# Substitutions in a nanobody against a DUF4325 domain-containing protein

Target, a DUF4325 domain-containing protein: MQDLKIKEIVGDKCTGYNEGKRLFTILDSFLSKGISANVDMDGVVFASSSFFNAAFGELVLKYDIPFLRERLKFDKLSNKDKFLLSKSISLAKKVKEESTSDFSKATPASI

Starting nanobody, numbered sequentially: QVQLVESGGGLVQAGGSLRLSCAASGFTFSSNAMGWYRQAPGKEREFVAAIGSYGTNTYYADSVKGRFTISRDNAKNTVYLQMNSLKPEDTAVYYCAVMLPSPYDRGSKKMYWGQGTQVTVSS

Co-folded model of the target and the binder:
């Protein structure tokens, strides 16, 4: 289990996509090898929806939920952070399903 | 400029196999789902299979489930369709496809197609 202190990795204000992408890259490096990770949000003052989508939403696109639930743990999430994380997971699940099912519903454009 | 180039089609006897390839360029391949469609003579173009950007989720038309397998190699910007247990009904032009945000209609998606590759299954 790798313990990741987010403040030390991306700073106390996780304002955007780039911070989320950096965290995704680190988490993916462990998860792709089957190594578990703990995400410690202690000292993080602000985290945006873009941060959560780029870090954790993207993991849902790549990995199955049971795999992530077993190997990805969280610590020191505020109530706001829990809400944003939940929304990112829900959105990514919908996007993942729609990214393939939408092809069956598409109609070729007529000219 | 989006480019999709299919290859690997040909003539095969019923029960045989073919593997189609689609080389993609002009967009971020690893960020986008890809699909295969087909069009038989005198029929509407129909969905065959789709695969998500990481290759971990797939979706198939009922008529091909269990016989066809879609896959991708993001390092080669290539999507594949392995077609097994081919039937004469599978005879069609096969098209690679991607849905991307429309540059002309905000909030909508546009389907981009390759030129297609002919698959002919003889009885």
């Amino acid at each position: 289990m790798q313990d990741l202190k987010i403040k030390e990795i991306v700073g106390d204000k996780c304002t955007g996509y780039n911070e989320g992408k950096r965290l995704f890259t680190i988490l993916d490096s462990f998860l792709s090898k089957g190594i578990s990770a703990n995400v410690d949000m202690d000292g993080v003052v602000f985290a945006s929806s873009s941060f959560f989508n780029a870090a954790f939403g993207e993991l849902v696109l790549k990995y199955d939920i049971p795999f992530l639930r077993e190997r990805l743990k969280f610590d020191k999430l505020s109530n706001k952070d829990k809400f944003l994380l939940s929304k990112s997971i829900s959105l990514a699940k919908k996007v993942k399903e729609e990214s393939t099912s939408d092809f069956s519903k598409a109609t070729p454009a007529s000219i | 400029q989006v480019q999709l180039v299919e290859s690997g089609g040909g003539l095969v006897q019923a029960g045989g196999s073919l593997r189609l390839s689609c080389a993609a360029s002009g967009f971020t391949f690893s960020s986008n789902a890809m699909g295969w469609y087909r069009q038989a003579p005198g029929k509407e173009r129909e969905f065959v299979a789709a695969i998500g950007s990481y290759g971990t989720n797939t979706y198939y038309a009922d008529s091909v489930k269990g016989r066809f397998t879609i896959s991708r190699d993001n390092a080669k910007n290539t999507v594949y369709l392995q077609m097994n247990s081919l039937k004469p009904e599978d005879t069609a032009v096969y098209y690679c496809a991607v849905m991307l945000p429309s540059p002309y209609d905000r909030g909508s998606k546009k389907m981009y197609w390759g030129q297609g590759t002919q698959v002919t299954v003889s009885s």

Every structure and binding effect described here is a computational prediction, not a measurement.

Trial 1. Tyr54Ile in the binder's CDR2 was paired with Ala97Glu in CDR3. The starting design had no reliable pose, so neither old residue had assignable contacts. With these substitutions, the binder was predicted to bind about as before. Losing a ring and adding a charge left the pose unresolved, and the start remained the running best.

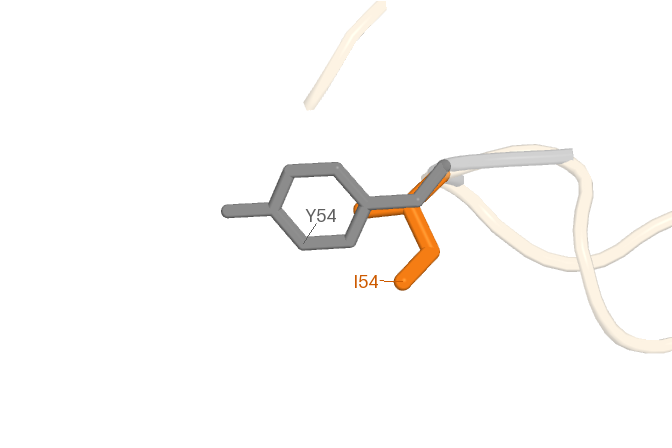
Tyr54Ile, with the old binder laid onto the new pose and no target residue near enough to draw; close-ups show old side chains gray, new ones orange and target residues blue. Here and below, any dashes link polar atoms that lie close in one sampled model; the text counts only contacts that most of the models share.

Trial 2. Tyr54Ile was combined with Asn57Tyr, removing one aromatic ring from the unplaced CDR2 and adding another. Following these substitutions, predicted binding was weaker. No dependable pose emerged to explain why.

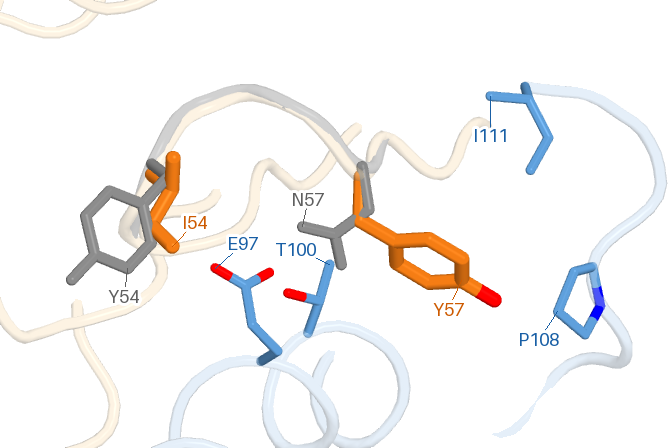
Asn57Tyr and Tyr54Ile, old binder overlaid on the new pose, with target Glu97, Thr100, Pro108 and Ile111.

Trial 3. Asn57Gln lengthened a CDR2 amide, and Tyr59Val replaced a nearby ring with a small branched group, both at positions without known contacts. The computed verdict was an impaired binder. Its placement on the target stayed uncertain.

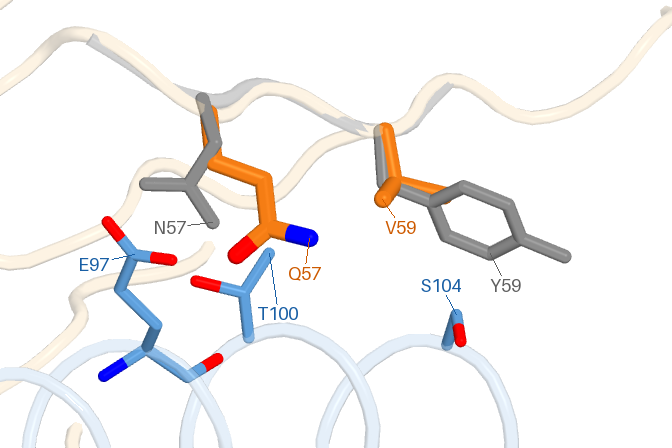
Asn57Gln and Tyr59Val, old binder overlaid on the new pose, with target Glu97, Thr100 and Ser104.

Trial 4. Gly35Leu added bulk in CDR1, while Tyr54Met put a flexible chain in CDR2. The pair compromised predicted affinity. With neither design docked convincingly, the loss could not be traced to a contact.

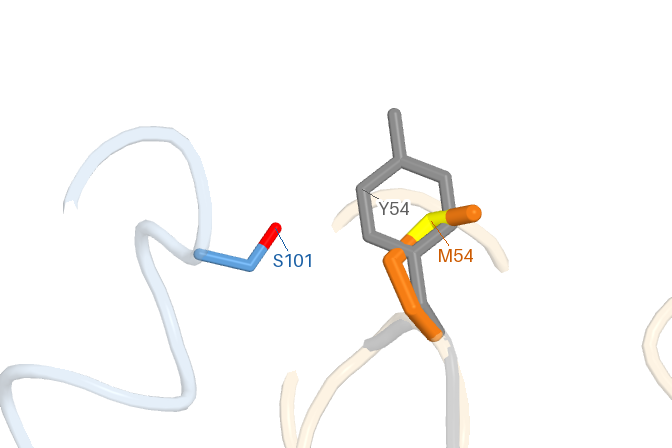
Tyr54Met, old binder overlaid on the new pose, with target Ser101.

Trial 5. Tyr54Asp brought a negative charge to CDR2, and Thr56Ser removed a methyl group while keeping the hydroxyl. The running best was predicted to remain the better binder. The variant also lacked a settled pose.

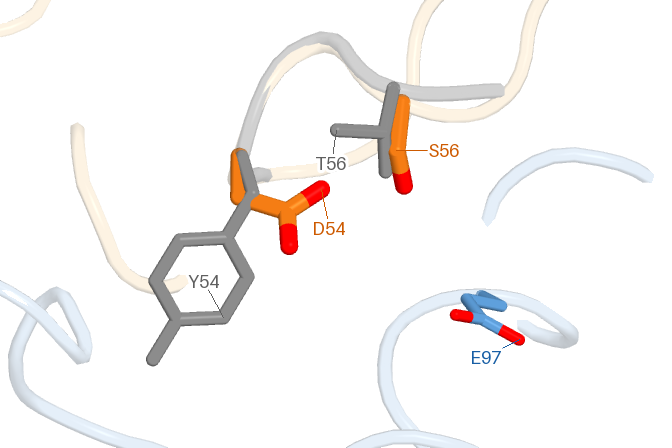
Tyr54Asp and Thr56Ser, old binder overlaid on the new pose, with target Glu97.

Trial 6. Tyr54Val and Tyr59Leu exchanged both CDR2 tyrosines, whose partners were unknown, for aliphatic residues. With these substitutions, the binder was expected to bind less avidly. No trustworthy interface appeared.

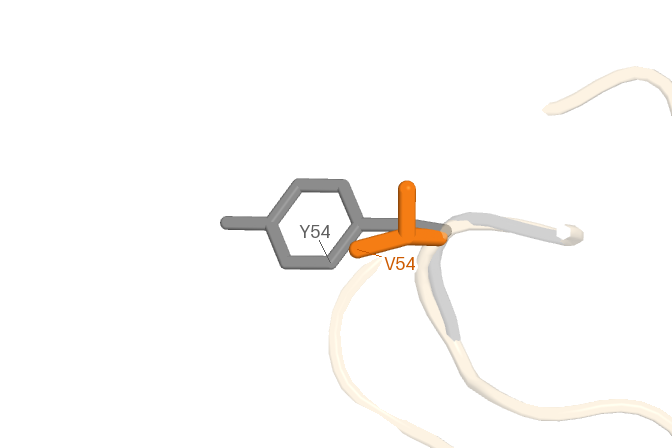
Tyr54Val, old binder overlaid on the new pose, with no target residue within drawing range.

Trial 7. Ile51Ser and Thr56Ala shortened two branched CDR2 side chains. Following this change, modelled binding was weaker. The pose was again too uncertain to supply a reason.

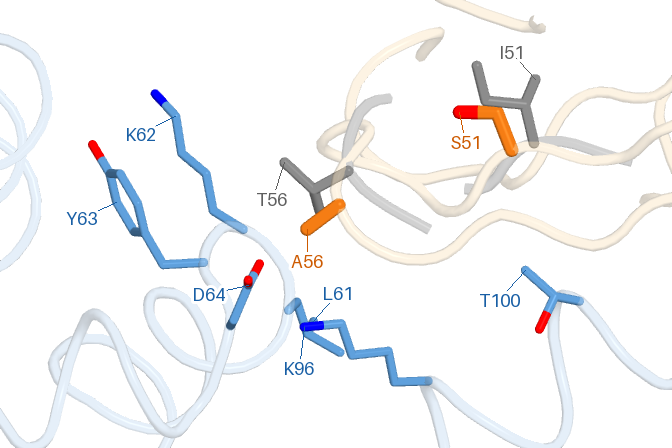
Thr56Ala and Ile51Ser, with target Leu61, Lys62, Tyr63, Asp64, Lys96 and Thr100.

Trial 8. Tyr54Leu removed one CDR2 ring, and Tyr59Phe stripped the hydroxyl from the other. The predicted verdict was a poorer binder, still without a credible pose, and the start stayed in place.

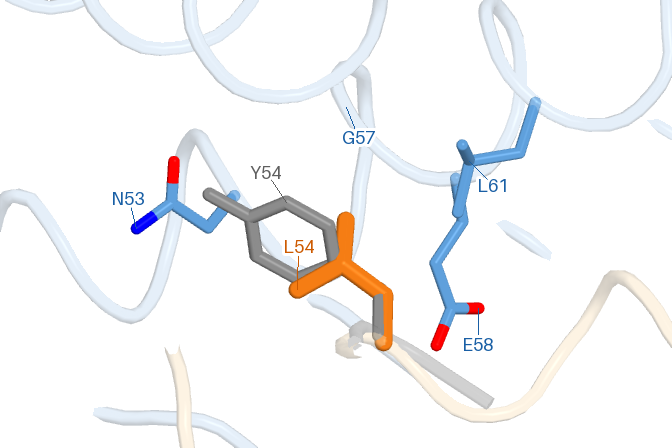
Tyr54Leu, old binder overlaid on the new pose, with target Asn53, Gly57, Glu58 and Leu61.

Trial 9. Tyr59Asn in CDR2 came with Met99Leu in CDR3, neither old residue having defined contacts. The pair greatly boosted predicted affinity and became the running best. A confident pose now appeared, with binder Asn59 against target Thr100 and binder Leu99 against target Asp102 and Phe103. A compact amide may have suited the small, polar threonine better than the hydrophobic residues tried earlier, while leucine offered a nonpolar surface to the phenylalanine. Neither substitution was tested alone.

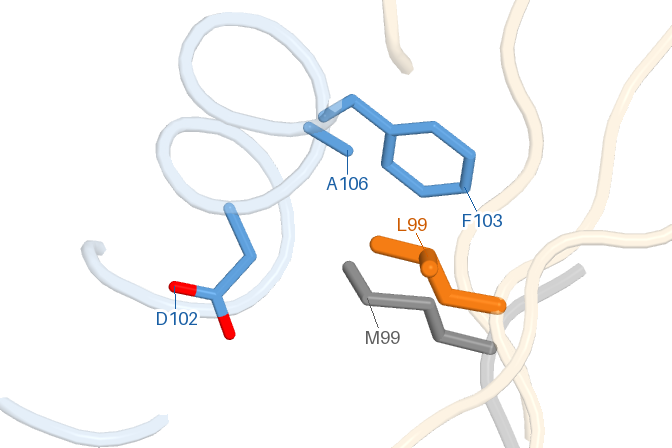
Met99Leu, with target Asp102, Phe103 and Ala106.

Trial 10. In CDR3, Leu99Met restored the original residue where leucine had touched target Asp102 and Phe103, and Ser108Ala changed a position with no persistent target contact. The running best was outperformed in the prediction, and both substitutions were carried forward. Binder Met99 met the same partners, and Ala108 stayed off the target, so the contacts did not explain the gain. Leucine was evidently dispensable, which hinted that Asn59 mattered more in the previous trial.

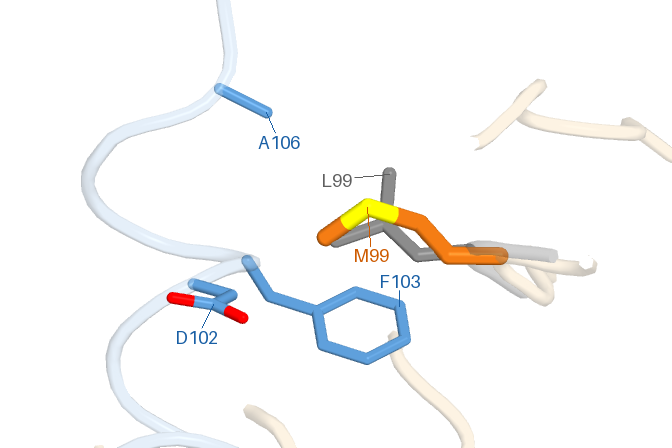
Leu99Met, with target Asp102, Phe103 and Ala106.

Trial 11. Gly52Ser changed a CDR2 residue that only grazed target Ser99 and Thr100, and Tyr104Ser shrank a CDR3 residue with no steady partner. With these substitutions, the binder was predicted to bind more avidly, and it became the running best. Binder Ser52 rested against target Lys96, while binder Ser104 made no lasting contact. Binder Asn57 gained a hydrogen bond to target Thr100 and lost those to target Ser99 and the Lys96 backbone. The small added side chain may have reseated CDR2 on the helix, although an indirect effect of Tyr104Ser remained possible.

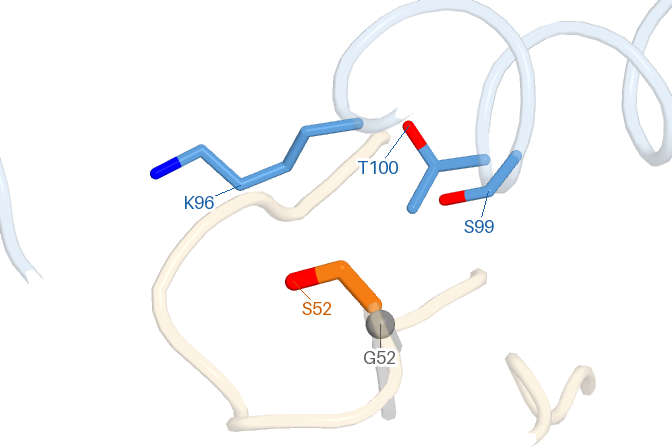
Gly52Ser, with target Lys96, Ser99 and Thr100.

Trial 12. Ala33Val enlarged a CDR1 residue lying against target Ser99. Thr56Ala changed a CDR2 residue that packed against target Lys62 and hydrogen-bonded to target Lys96 and the Leu61 backbone. Following these substitutions, predicted binding was far weaker, and the pose became unreliable. Alanine lacked the hydroxyl for side-chain hydrogen bonds, and valine may have crowded a close fit; either could have been responsible.

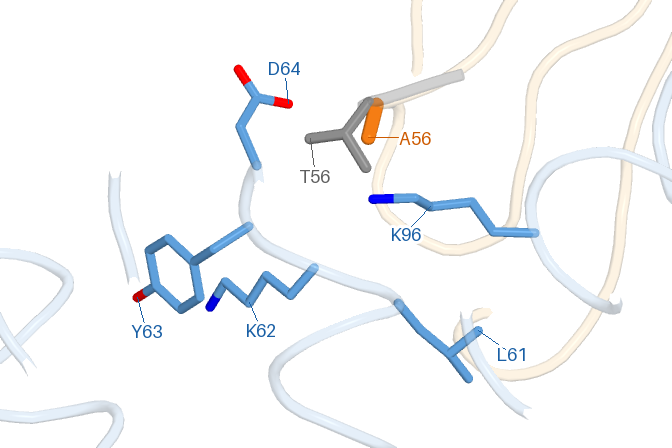
Thr56Ala, with target Leu61, Lys62, Tyr63, Asp64 and Lys96.

Trial 13. Tyr54Arg and Asn57Ser both altered CDR2. The tyrosine had hydrogen-bonded to target Glu58 and lain across Glu58, Leu61 and Lys62, while the asparagine had touched target Lys96 and bonded to Thr100. The computed verdict was a severely impaired binder with no firm pose. Arginine could in principle pair with glutamate, but it probably replaced the ring's packing poorly and brought positive charge near target Lys62. Serine may also have been too short to reach asparagine's partners.

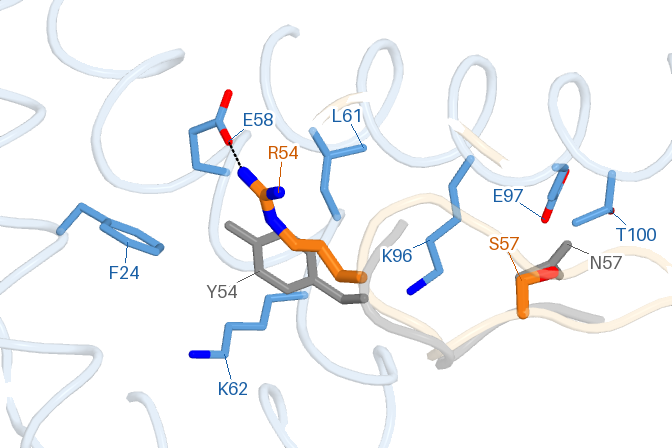
Tyr54Arg and Asn57Ser, with target Phe24, Glu58, Leu61, Lys62, Lys96, Glu97 and Thr100.

Trial 14. Tyr54Ile and Thr56Gly replaced the two binder residues that together engaged target Glu58, Leu61, Lys62 and Lys96. The pair sharply compromised predicted affinity, and the model no longer placed the binder confidently. Losing both hydroxyls and much packing surface was a likely cause. Tyr54Ile had been part of a neutral pair in trial 1, but that design had no defined interface to lose.

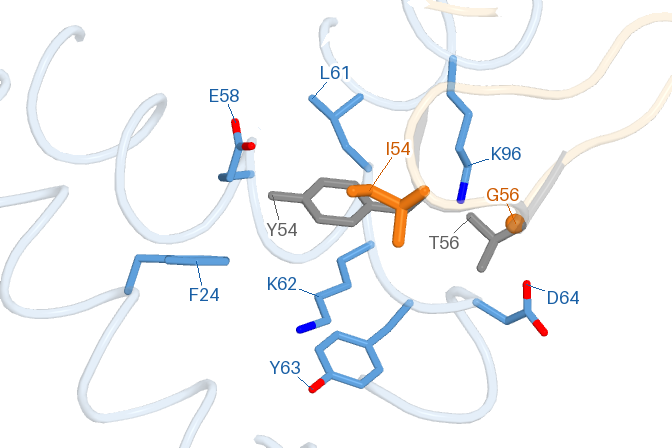
Tyr54Ile and Thr56Gly, variant overlaid on the earlier pose, with target Glu58, Leu61, Lys62 and Lys96 among those drawn.

Trial 15. Ile51Thr changed a CDR2 residue that just brushed target Thr100, and Tyr54Gln replaced the ring lying on target Glu58, Leu61 and Lys62. The running best was predicted to remain the better binder by far. The variant had no secure pose. Glutamine could donate a hydrogen bond but lacked the broad aromatic face, and threonine may have weakened the loop's internal packing.

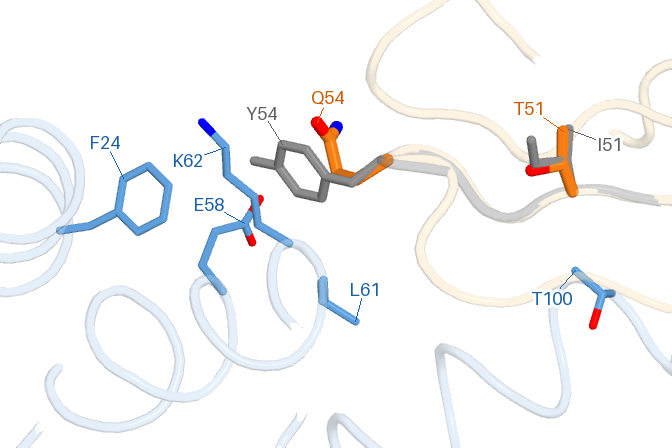
Tyr54Gln and Ile51Thr, variant overlaid on the earlier pose, with target Phe24, Glu58, Leu61, Lys62 and Thr100.

Trial 16. Ile51Tyr and Thr56Trp put large rings into CDR2, the first at the marginal contact with target Thr100 and the second among target Leu61, Lys62 and Lys96. With these substitutions, the binder was expected to bind far less avidly, and its docking became uncertain. Tryptophan probably could not reproduce threonine's close hydrogen bonds, and either ring may have distorted the loop.

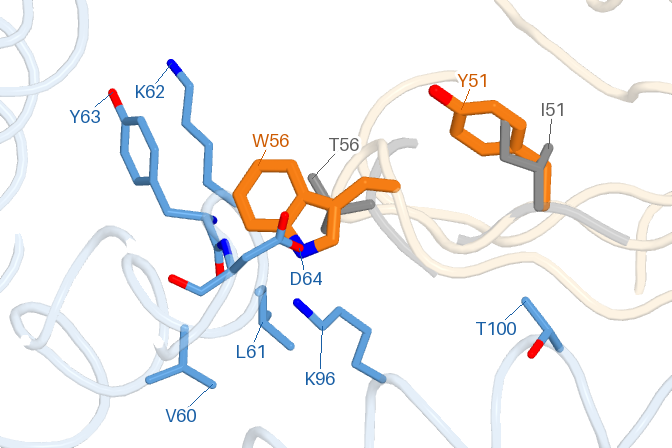
Thr56Trp and Ile51Tyr, variant overlaid on the earlier pose, with target Leu61, Lys62, Lys96 and Thr100 among those drawn.

Trial 17. Thr56Asp placed a charge where threonine had contacted target Leu61, Lys62 and Lys96. Val98Ile enlarged a CDR3 residue in faint contact with target Phe103. Following these substitutions, modelled binding was much weaker, with no dependable pose. The lysines might have welcomed aspartate, but a carboxylate cannot donate a hydrogen bond to a backbone carbonyl, as threonine presumably did at target Leu61. A contribution from Val98Ile could not be excluded.

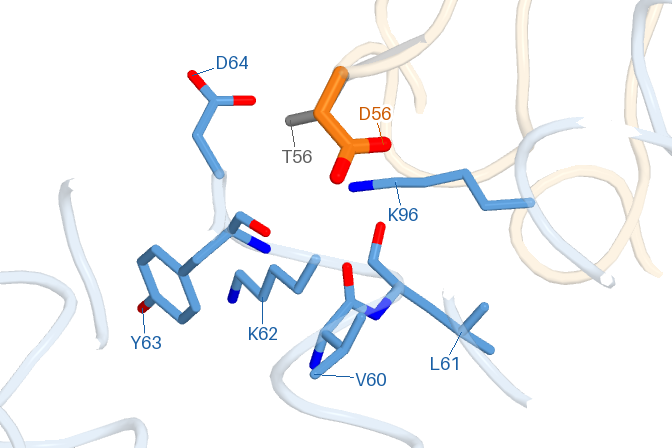
Thr56Asp, variant overlaid on the earlier pose, with target Leu61, Lys62, Asp64 and Lys96 among those drawn.

The best design overall came from trial 11 and carried Gly52Ser, Tyr59Asn, Tyr104Ser and Ser108Ala. It had a confident interface and was predicted to bind far better than the start.

Final sequence: QVQLVESGGGLVQAGGSLRLSCAASGFTFSSNAMGWYRQAPGKEREFVAAISSYGTNTNYADSVKGRFTISRDNAKNTVYLQMNSLKPEDTAVYYCAVMLPSPSDRGAKKMYWGQGTQVTVSS

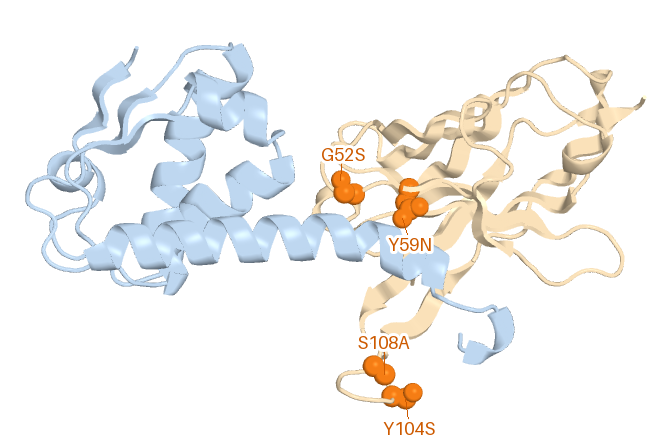
The final complex, with the target pale blue, the binder pale orange and side chains that differ from the start as orange spheres.

The predictions favored a CDR2 that bridged two helical stretches of the target. At target Glu58, Leu61 and Lys62, this meant an aromatic ring with a hydroxyl at binder position 54, and a small hydroxyl-bearing residue at 56 that also reached target Lys96. Along target Lys96 to Thr100, they favored compact side chains: the binder's Ala33, Ala50, Ser52, Asn57 and Asn59.

Further along, the modelled interface was largely hydrophobic. Target Phe103 was surrounded by binder Tyr37, Phe47, Ala50, Met99 and Met111, with Tyr37 also bonding to its backbone, and either methionine or leucine was accommodated at binder position 99. Binder Arg45 covered target Pro108, while binder Met111 and Trp113 met target Ile111. Apart from position 99, these contacts went untested.

The predictions disfavored replacing binder Tyr54 with a nonaromatic residue, or making binder Thr56 nonpolar, bulky or charged. Because every substitution came in a pair, these preferences were inferred from recurring patterns and the modelled contacts.